The target is a winged helix-turn-helix domain-containing protein from Candidatus Borrarchaeum sp.

Target sequence: MAAVEEIDVSREFRPITVEKKIPPSARVVYDLLKKNGPLTAKDILRQCNLAPRTVRYALKKLLDGELIRRLPNLSDMRQNIYLLREVN

Starting antibody Fv, with the heavy (H:) and light (L:) chains each numbered sequentially: VH: EVQLLESGGGLVQPGGSLRLSCAASGFTFSDYNMSWVRQAPGKGLEWVSAIDGSGDSTYYADSVKGRFTISRDNSKNTLYLQMNSLRAEDTAVYYCAKLGQLDDYWGQGTLVTVSS VL: DIQMTQSPSSLSASVGDRVTITCRASQSIEILLNWYQQKPGKAPKLLIYAANNLQSGVPSRFSGSGSGTDFTLTISSLQPEDFATYYCQQFDPFGGITFGQGTKVEIK

Predicted complex (target, then binder):
Amino acid sequence: MAAVEEIDVSREFRPITVEKKIPPSARVVYDLLKKNGPLTAKDILRQCNLAPRTVRYALKKLLDGELIRRLPNLSDMRQNIYLLREVN
Amino acid sequence: EVQLLESGGGLVQPGGSLRLSCAASGFTFSDYNMSWVRQAPGKGLEWVSAIDGSGDSTYYADSVKGRFTISRDNSKNTLYLQMNSLRAEDTAVYYCAKLGQLDDYWGQGTLVTVSS
Amino acid sequence: DIQMTQSPSSLSASVGDRVTITCRASQSIEILLNWYQQKPGKAPKLLIYAANNLQSGVPSRFSGSGSGTDFTLTISSLQPEDFATYYCQQFDPFGGITFGQGTKVEIK
């Protein structure tokens, strides 16, 4: 193996860079999750000034872009949980 | 640099009151949810309370509900914990914390001793 | 509230040993579990976020695994600076914030 240790980026937790082209509403939601995630859609609505339709659109864009992930209800919970997608 | 500095700890008798403060700097304070976490001497960590960035939503551990009140003043970048009806089991180091998915930051803690 | 139970409460180990600490949640928390290290007189330090994501600057000898209710922190080769108390912490928005009782790792 080389004498210089290679950086193992597959084991480091890093946020995905938000330089991808995403709508402004998706950037707002992404930044909120970066600061205060994990959050439910209800929490996102409470903590930003976006209409419910706009939040759904933003979340879809972030999920499609693989910038965030959605976890299912835990036990009989009523909402999904959203958080930044970890870099592998 | 993110900095969190707790103050207001001290010795108080059972049934007494104290107000803890946490001065925040190095980030946009009003954007972040904040927490208080305590640790009794020789014991583990116990989450106490949290407040969202705006101050509109507050959360409390069952052990402190009705006795403790978390608040914030975003114009002063300061988090507060009003502690009333103190008991011996409230004796602990109290940490101000910015807990998050990617980063967390903790103050150095302030000691509260509840003793006769 | 969700209860977090760590095992063991304490252990003695030598430098170079493989150390395994477990944490069990009273109900499923998916992957919403963190691991912290705390040295005497210091604030806790986040090691692992969301079950298995190593924080920046944390040595690769630390790893986490598990999902649902059963989680494990592993130190592959214990170093002198790893003697500390380790806490698991759930951060499920529905379950509140709860820490395990801690596992003290001591020199043998």

All structures and shifts in binding described here are computed, and none has been checked by experiment.

Carrying L:p.Leu54Gln, the binder forms a predicted interaction with the target that matches that of the parent sequence, here the starting design. In this CDR-L2 position, neither leucine nor glutamine keeps a lasting contact with the target, which may be why polarity matters so little. The change is not retained.

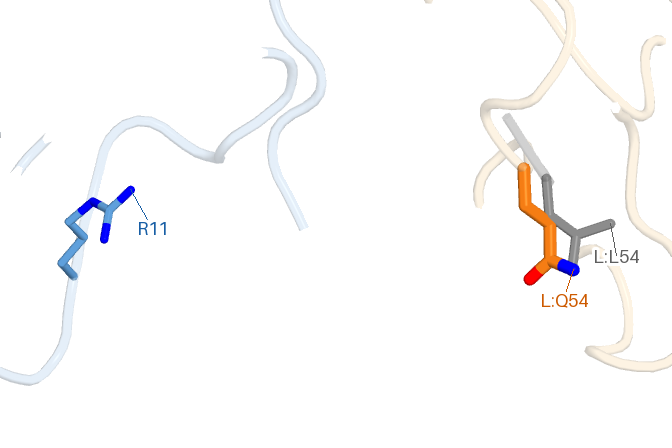
L:p.Leu54Gln and target Arg11, with the old side chain in gray, the new one in orange and the target in blue. These views use one predicted model apiece and draw its polar contacts as dashes; the text counts only contacts that most of the models share.

It would seem that L:p.Leu54Val leaves predicted affinity about where it was. Valine is still hydrophobic, though shorter and branched closer to the backbone, and it engages the target no more than leucine does. L:Leu54 stays.

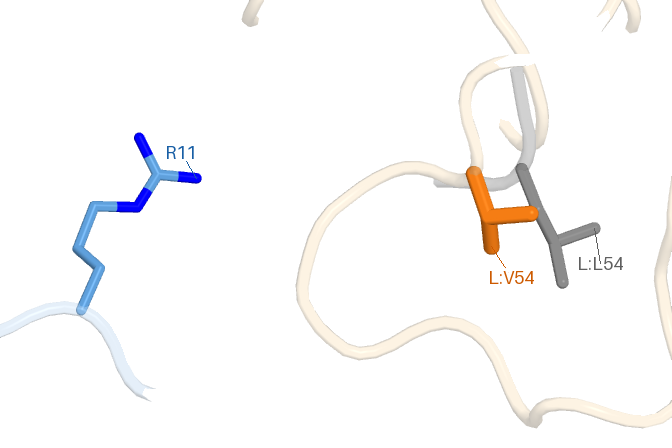
L:p.Leu54Val, shown with target Arg11.

Per the model, H:p.Gln101Ile probably impairs recognition of the target. In CDR-H3, the glutamine lies against target Leu83 and Leu84 and hydrogen-bonds to the backbone of the latter. Isoleucine offers a nonpolar surface but no side-chain hydrogen bond, a plausible cause of the loss. The variant cannot be placed reliably on the target and is dropped.

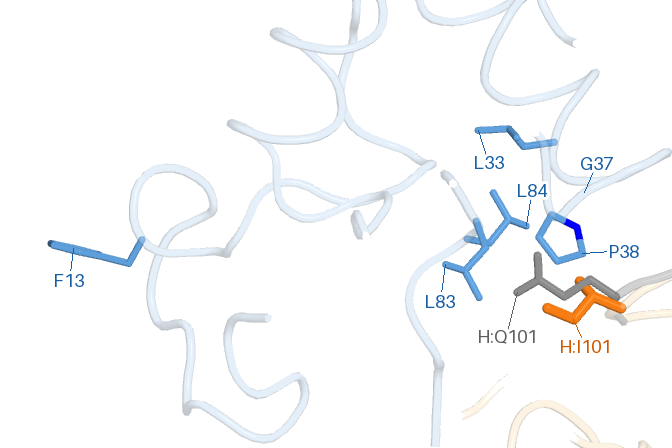
H:p.Gln101Ile among target Phe13, Leu33, Gly37, Pro38, Leu83 and Leu84.

The binder with H:p.Asp31Glu is predicted to match the parent sequence. Either acid in this CDR-H1 position rests against target Lys35, forms a salt bridge with it and makes a backbone hydrogen bond to target Asn36. The flexible lysine presumably accommodates the extra methylene. With nothing gained, H:Asp31 remains.

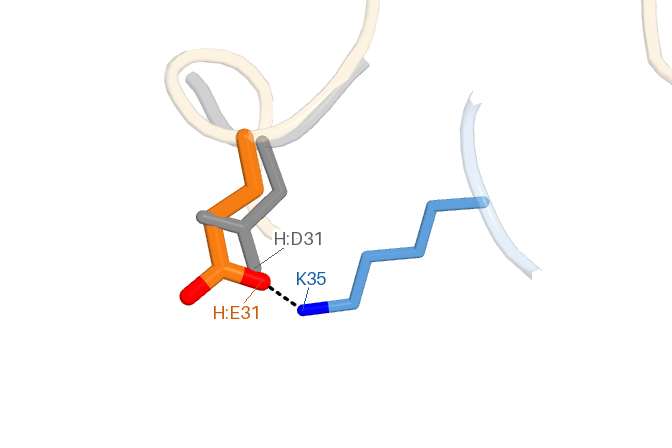
H:p.Asp31Glu beside target Lys35.

For L:p.Gln27Thr, the computed verdict is neutral. This CDR-L1 residue has no persistent partner on the target before or after the change, so shortening it appears to cost nothing and add nothing. The parent sequence stands.

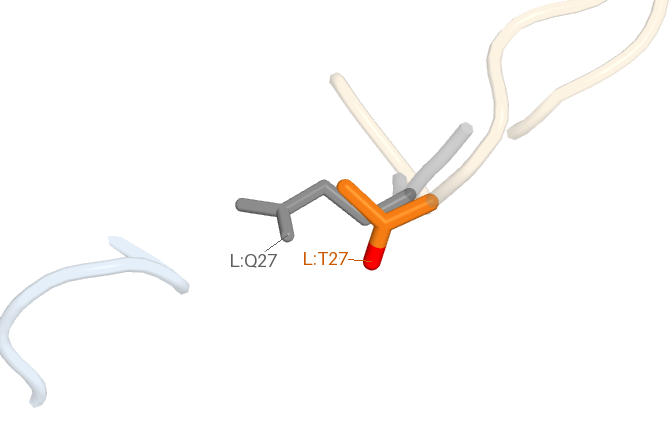
L:p.Gln27Thr, with the old binder superimposed on the new pose and no target residue near enough to draw.

Carrying L:p.Glu30Val, the binder forms a modelled interaction far weaker than that of the parent sequence. The CDR-L1 glutamate sits against target Leu71, Pro72 and Leu74. Such nonpolar neighbours might seem to invite valine, yet the variant finds no dependable binding position. Glutamate may reach them with its methylenes while leaving its charge in water, which a short, branched side chain cannot do. The change is discarded.

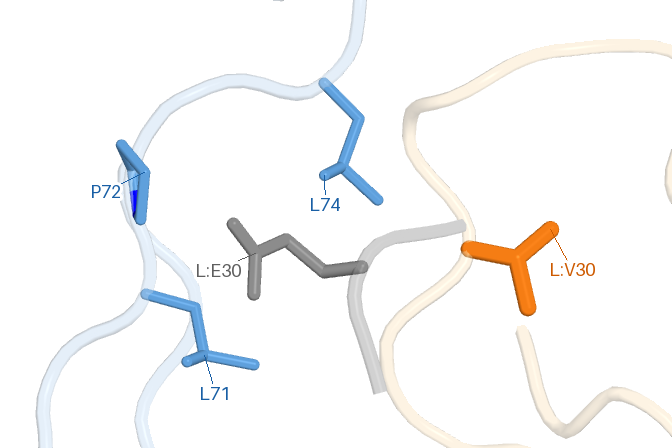
L:p.Glu30Val overlaid on the parent pose, with target Leu71, Pro72 and Leu74.

It would seem that L:p.Glu30Gly leaves predicted affinity lower. Glycine removes the side chain that meets target Leu71, Pro72 and Leu74, and the arrangement of the complex becomes uncertain. Lost reach would fit both replacements, although the contacts do not explain why valine fares worse. L:Glu30 is kept.

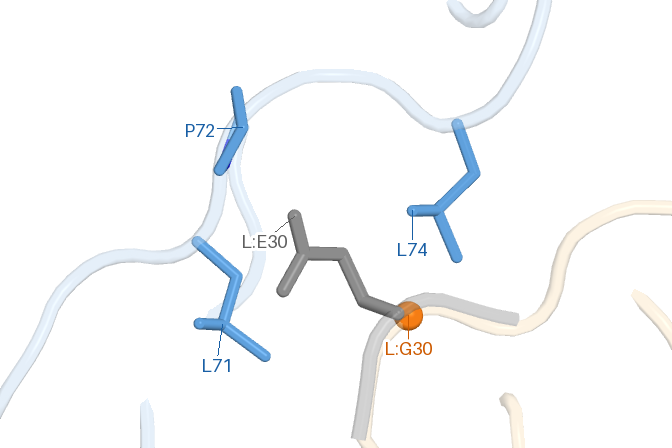
L:p.Glu30Gly overlaid on the parent pose, with target Leu71, Pro72 and Leu74.

Per the model, H:p.Gln101Thr probably impairs recognition severely, and no trustworthy complex emerges. Threonine can form hydrogen bonds, but it may be too short to reach the backbone of target Leu84 while covering target Leu83. Together with the isoleucine result, this suggests that the site favors a long side chain with a polar tip. H:Gln101 stays.

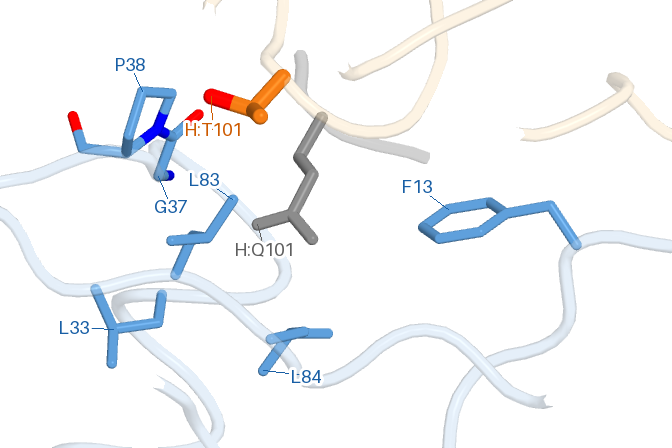
H:p.Gln101Thr overlaid on the parent pose, with target Phe13, Leu33, Gly37, Pro38, Leu83 and Leu84.

The binder with L:p.Pro93Gly is predicted to outbind the parent sequence by a wide margin. The CDR-L3 proline presses against target Pro38 and Ile81, whereas glycine only grazes these residues and target Thr40. The new contacts appear in the heavy chain: H:Asn33 hydrogen-bonds to target Gln47, H:Asp52 settles against that same residue, and H:Tyr59 hydrogen-bonds to target Asp43. Trading a rigid ring for a small, flexible residue may let the Fv seat itself better against the helix bearing these target residues. This variant becomes the parent sequence.

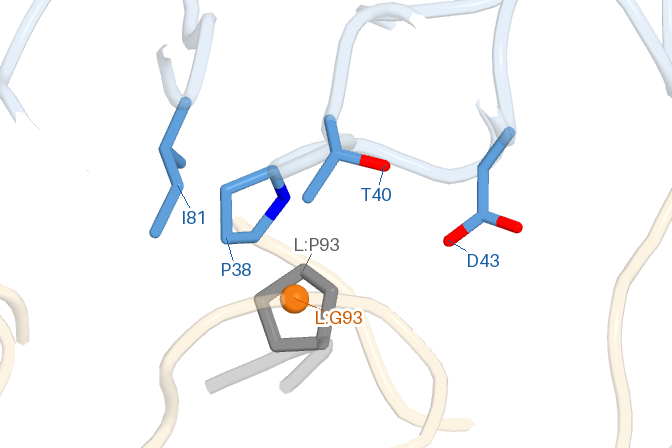
L:p.Pro93Gly with target Pro38, Thr40, Asp43 and Ile81.

For H:p.Tyr32Pro, the computed verdict is a large loss against the new parent sequence. The CDR-H1 tyrosine leans on target Lys35, while the proline variant has no well-defined binding mode. Proline removes the aromatic surface and could also distort the backbone between H:Asp31 and H:Asn33, both of which engage the target. The change is rejected.

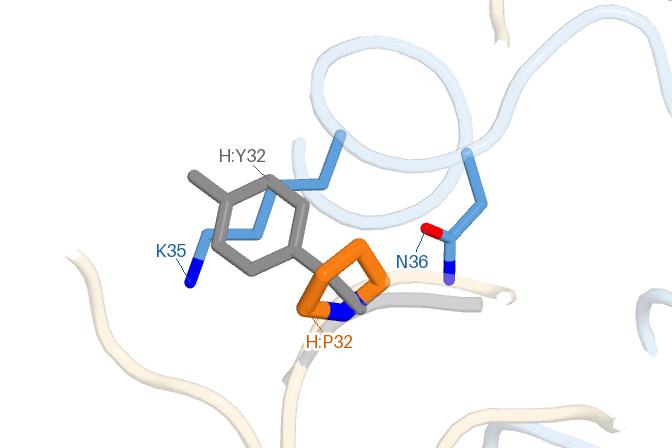
H:p.Tyr32Pro with target Lys35 and Asn36.

Carrying H:p.Asn33Ser, the binder is expected to interact far more weakly than the parent sequence does. The asparagine nestles against target Asn36, makes a backbone hydrogen bond to it and also hydrogen-bonds to target Gln47. Serine is polar but perhaps too short to span these partners; its own contacts cannot be assigned with confidence. H:Asn33 remains.

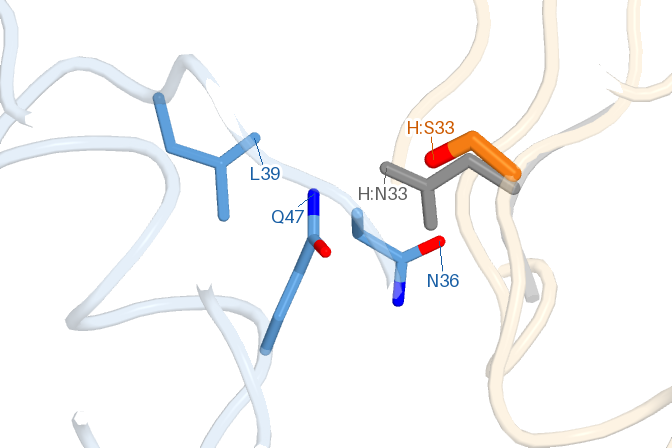
H:p.Asn33Ser overlaid on the parent pose, with target Asn36, Leu39 and Gln47.

It would seem that L:p.Ser28Gly leaves computed affinity essentially unchanged. Serine and glycine alike only brush target Leu74 from CDR-L1, so the hydroxyl probably contributes little. Glycine in a loop is evidently no general route to improvement, and this change is not carried forward.

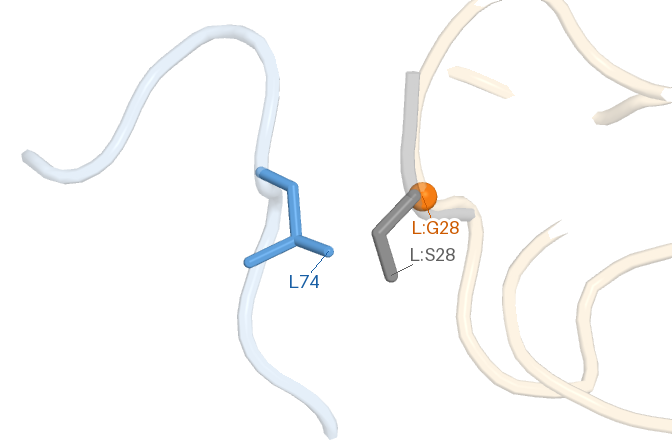
L:p.Ser28Gly near target Leu74.

Per the model, H:p.Ser57Phe probably enhances recognition of the target. The CDR-H2 serine scarcely reaches target Arg46, whereas phenylalanine rests against it. An aromatic ring suits both the aliphatic stem and the flat guanidinium group of arginine, so the gain plausibly comes from turning a marginal contact into a fuller one. The change joins L:p.Pro93Gly in the parent sequence.

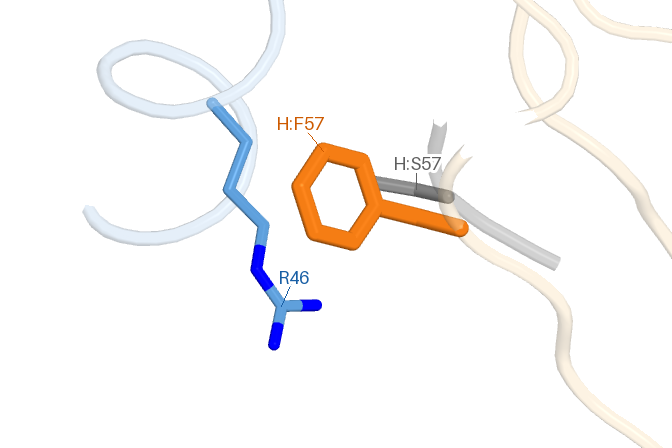
H:p.Ser57Phe beside target Arg46.

The binder with H:p.Asn33Tyr is predicted to underperform the parent sequence by a long way. Where asparagine links target Asn36 and Gln47, tyrosine yields no convincing placement, possibly because its ring crowds the site. Since the smaller serine also loses heavily, the size and hydrogen-bonding geometry of asparagine appear to matter. The variant is set aside.

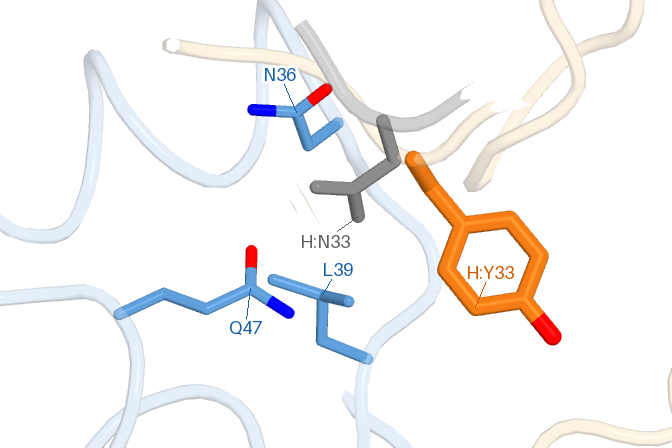
H:p.Asn33Tyr overlaid on the parent pose, with target Asn36, Leu39 and Gln47.

For L:p.Gln55Phe, the predicted verdict is neutral. Neither residue holds a consistent contact with the target from this CDR-L2 position. An added ring presumably helps only where it has a surface to meet, and L:Gln55 is retained.

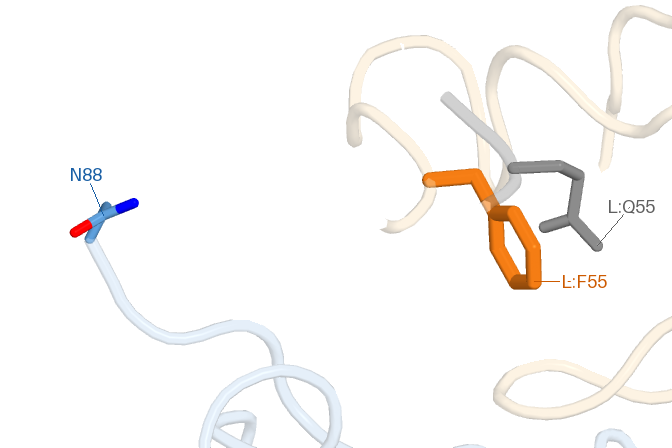
L:p.Gln55Phe, shown with target Asn88.

Carrying H:p.Tyr32Asp, the binder forms a computed interaction much weaker than that of the parent sequence. An acid might in principle pair with target Lys35, on which the tyrosine rests, but the variant settles into no reliable orientation. H:Asp31 already supplies that charge partner. Aspartate and proline both lack the broad aromatic face, whose loss is a likely common cause. H:Tyr32 is kept.

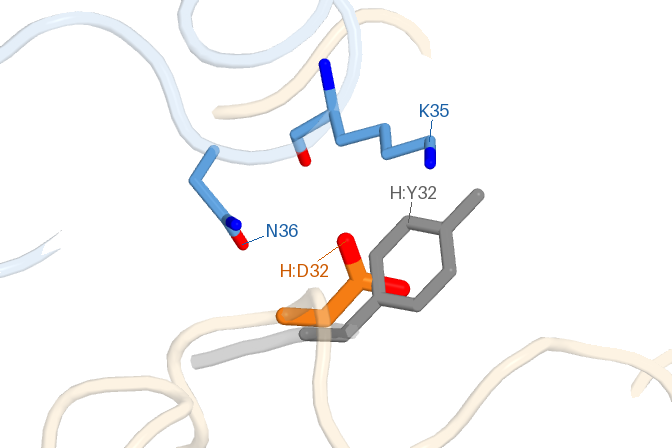
H:p.Tyr32Asp overlaid on the parent pose, with target Lys35 and Asn36.

The best design overall combines L:p.Pro93Gly and H:p.Ser57Phe. It is predicted to bind far better than the starting design, and its interface is modelled with moderate confidence.

Final sequence: VH: EVQLLESGGGLVQPGGSLRLSCAASGFTFSDYNMSWVRQAPGKGLEWVSAIDGSGDFTYYADSVKGRFTISRDNSKNTLYLQMNSLRAEDTAVYYCAKLGQLDDYWGQGTLVTVSS VL: DIQMTQSPSSLSASVGDRVTITCRASQSIEILLNWYQQKPGKAPKLLIYAANNLQSGVPSRFSGSGSGTDFTLTISSLQPEDFATYYCQQFDGFGGITFGQGTKVEIK

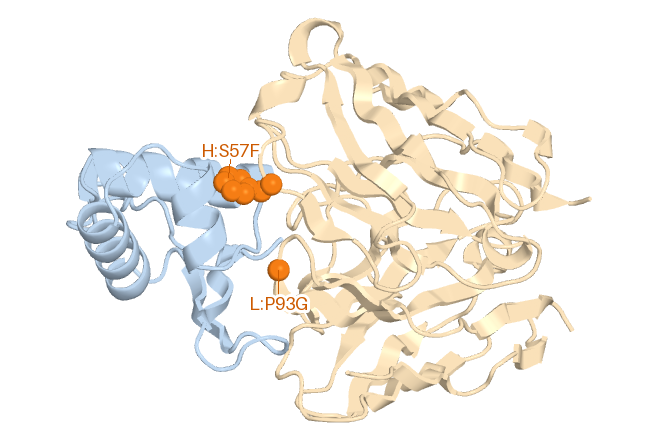
The whole final complex, with the target in pale blue, the binder in pale orange and the side chains that differ from the start as orange spheres.

Against this target, the predictions favor a closely fitted heavy chain. Around target Lys35, Asn36 and Gln47, that means keeping the ring of H:Tyr32 and the compact amide of H:Asn33, with either H:Asp31 or H:Glu31 providing the salt bridge. The long, polar H:Gln101 suits target Leu83 and Leu84, and its backbone also hydrogen-bonds to that of target Gly37 in the final design. Target Arg46 favors the aromatic H:Phe57 over serine. In the light chain, the preference is for the reach of L:Glu30 near target Pro72 and for the small, flexible L:Gly93.

Other positions contribute in the final model, although no variant tests them. H:Tyr59 hydrogen-bonds to target Asp43 and Arg46, L:Asp92 hydrogen-bonds to target Ser75, and H:Asp52 lies against target Gln47. Hydrophobic side chains cover the rest: H:Leu102 on target Lys34 and Leu84, L:Ile31 and L:Leu32 around target Leu71, L:Phe91 on target Pro38, and L:Phe94 on target Leu39 and Asp43.

The predictions disfavor removing the H:Tyr32 ring, shrinking or enlarging H:Asn33, and putting shorter residues in place of H:Gln101 or L:Glu30, even hydrophobic ones beside nonpolar neighbours. They show no benefit from the changes at L:Gln27, L:Ser28, L:Leu54 and L:Gln55, where old and new residues alike have little or no contact with the target.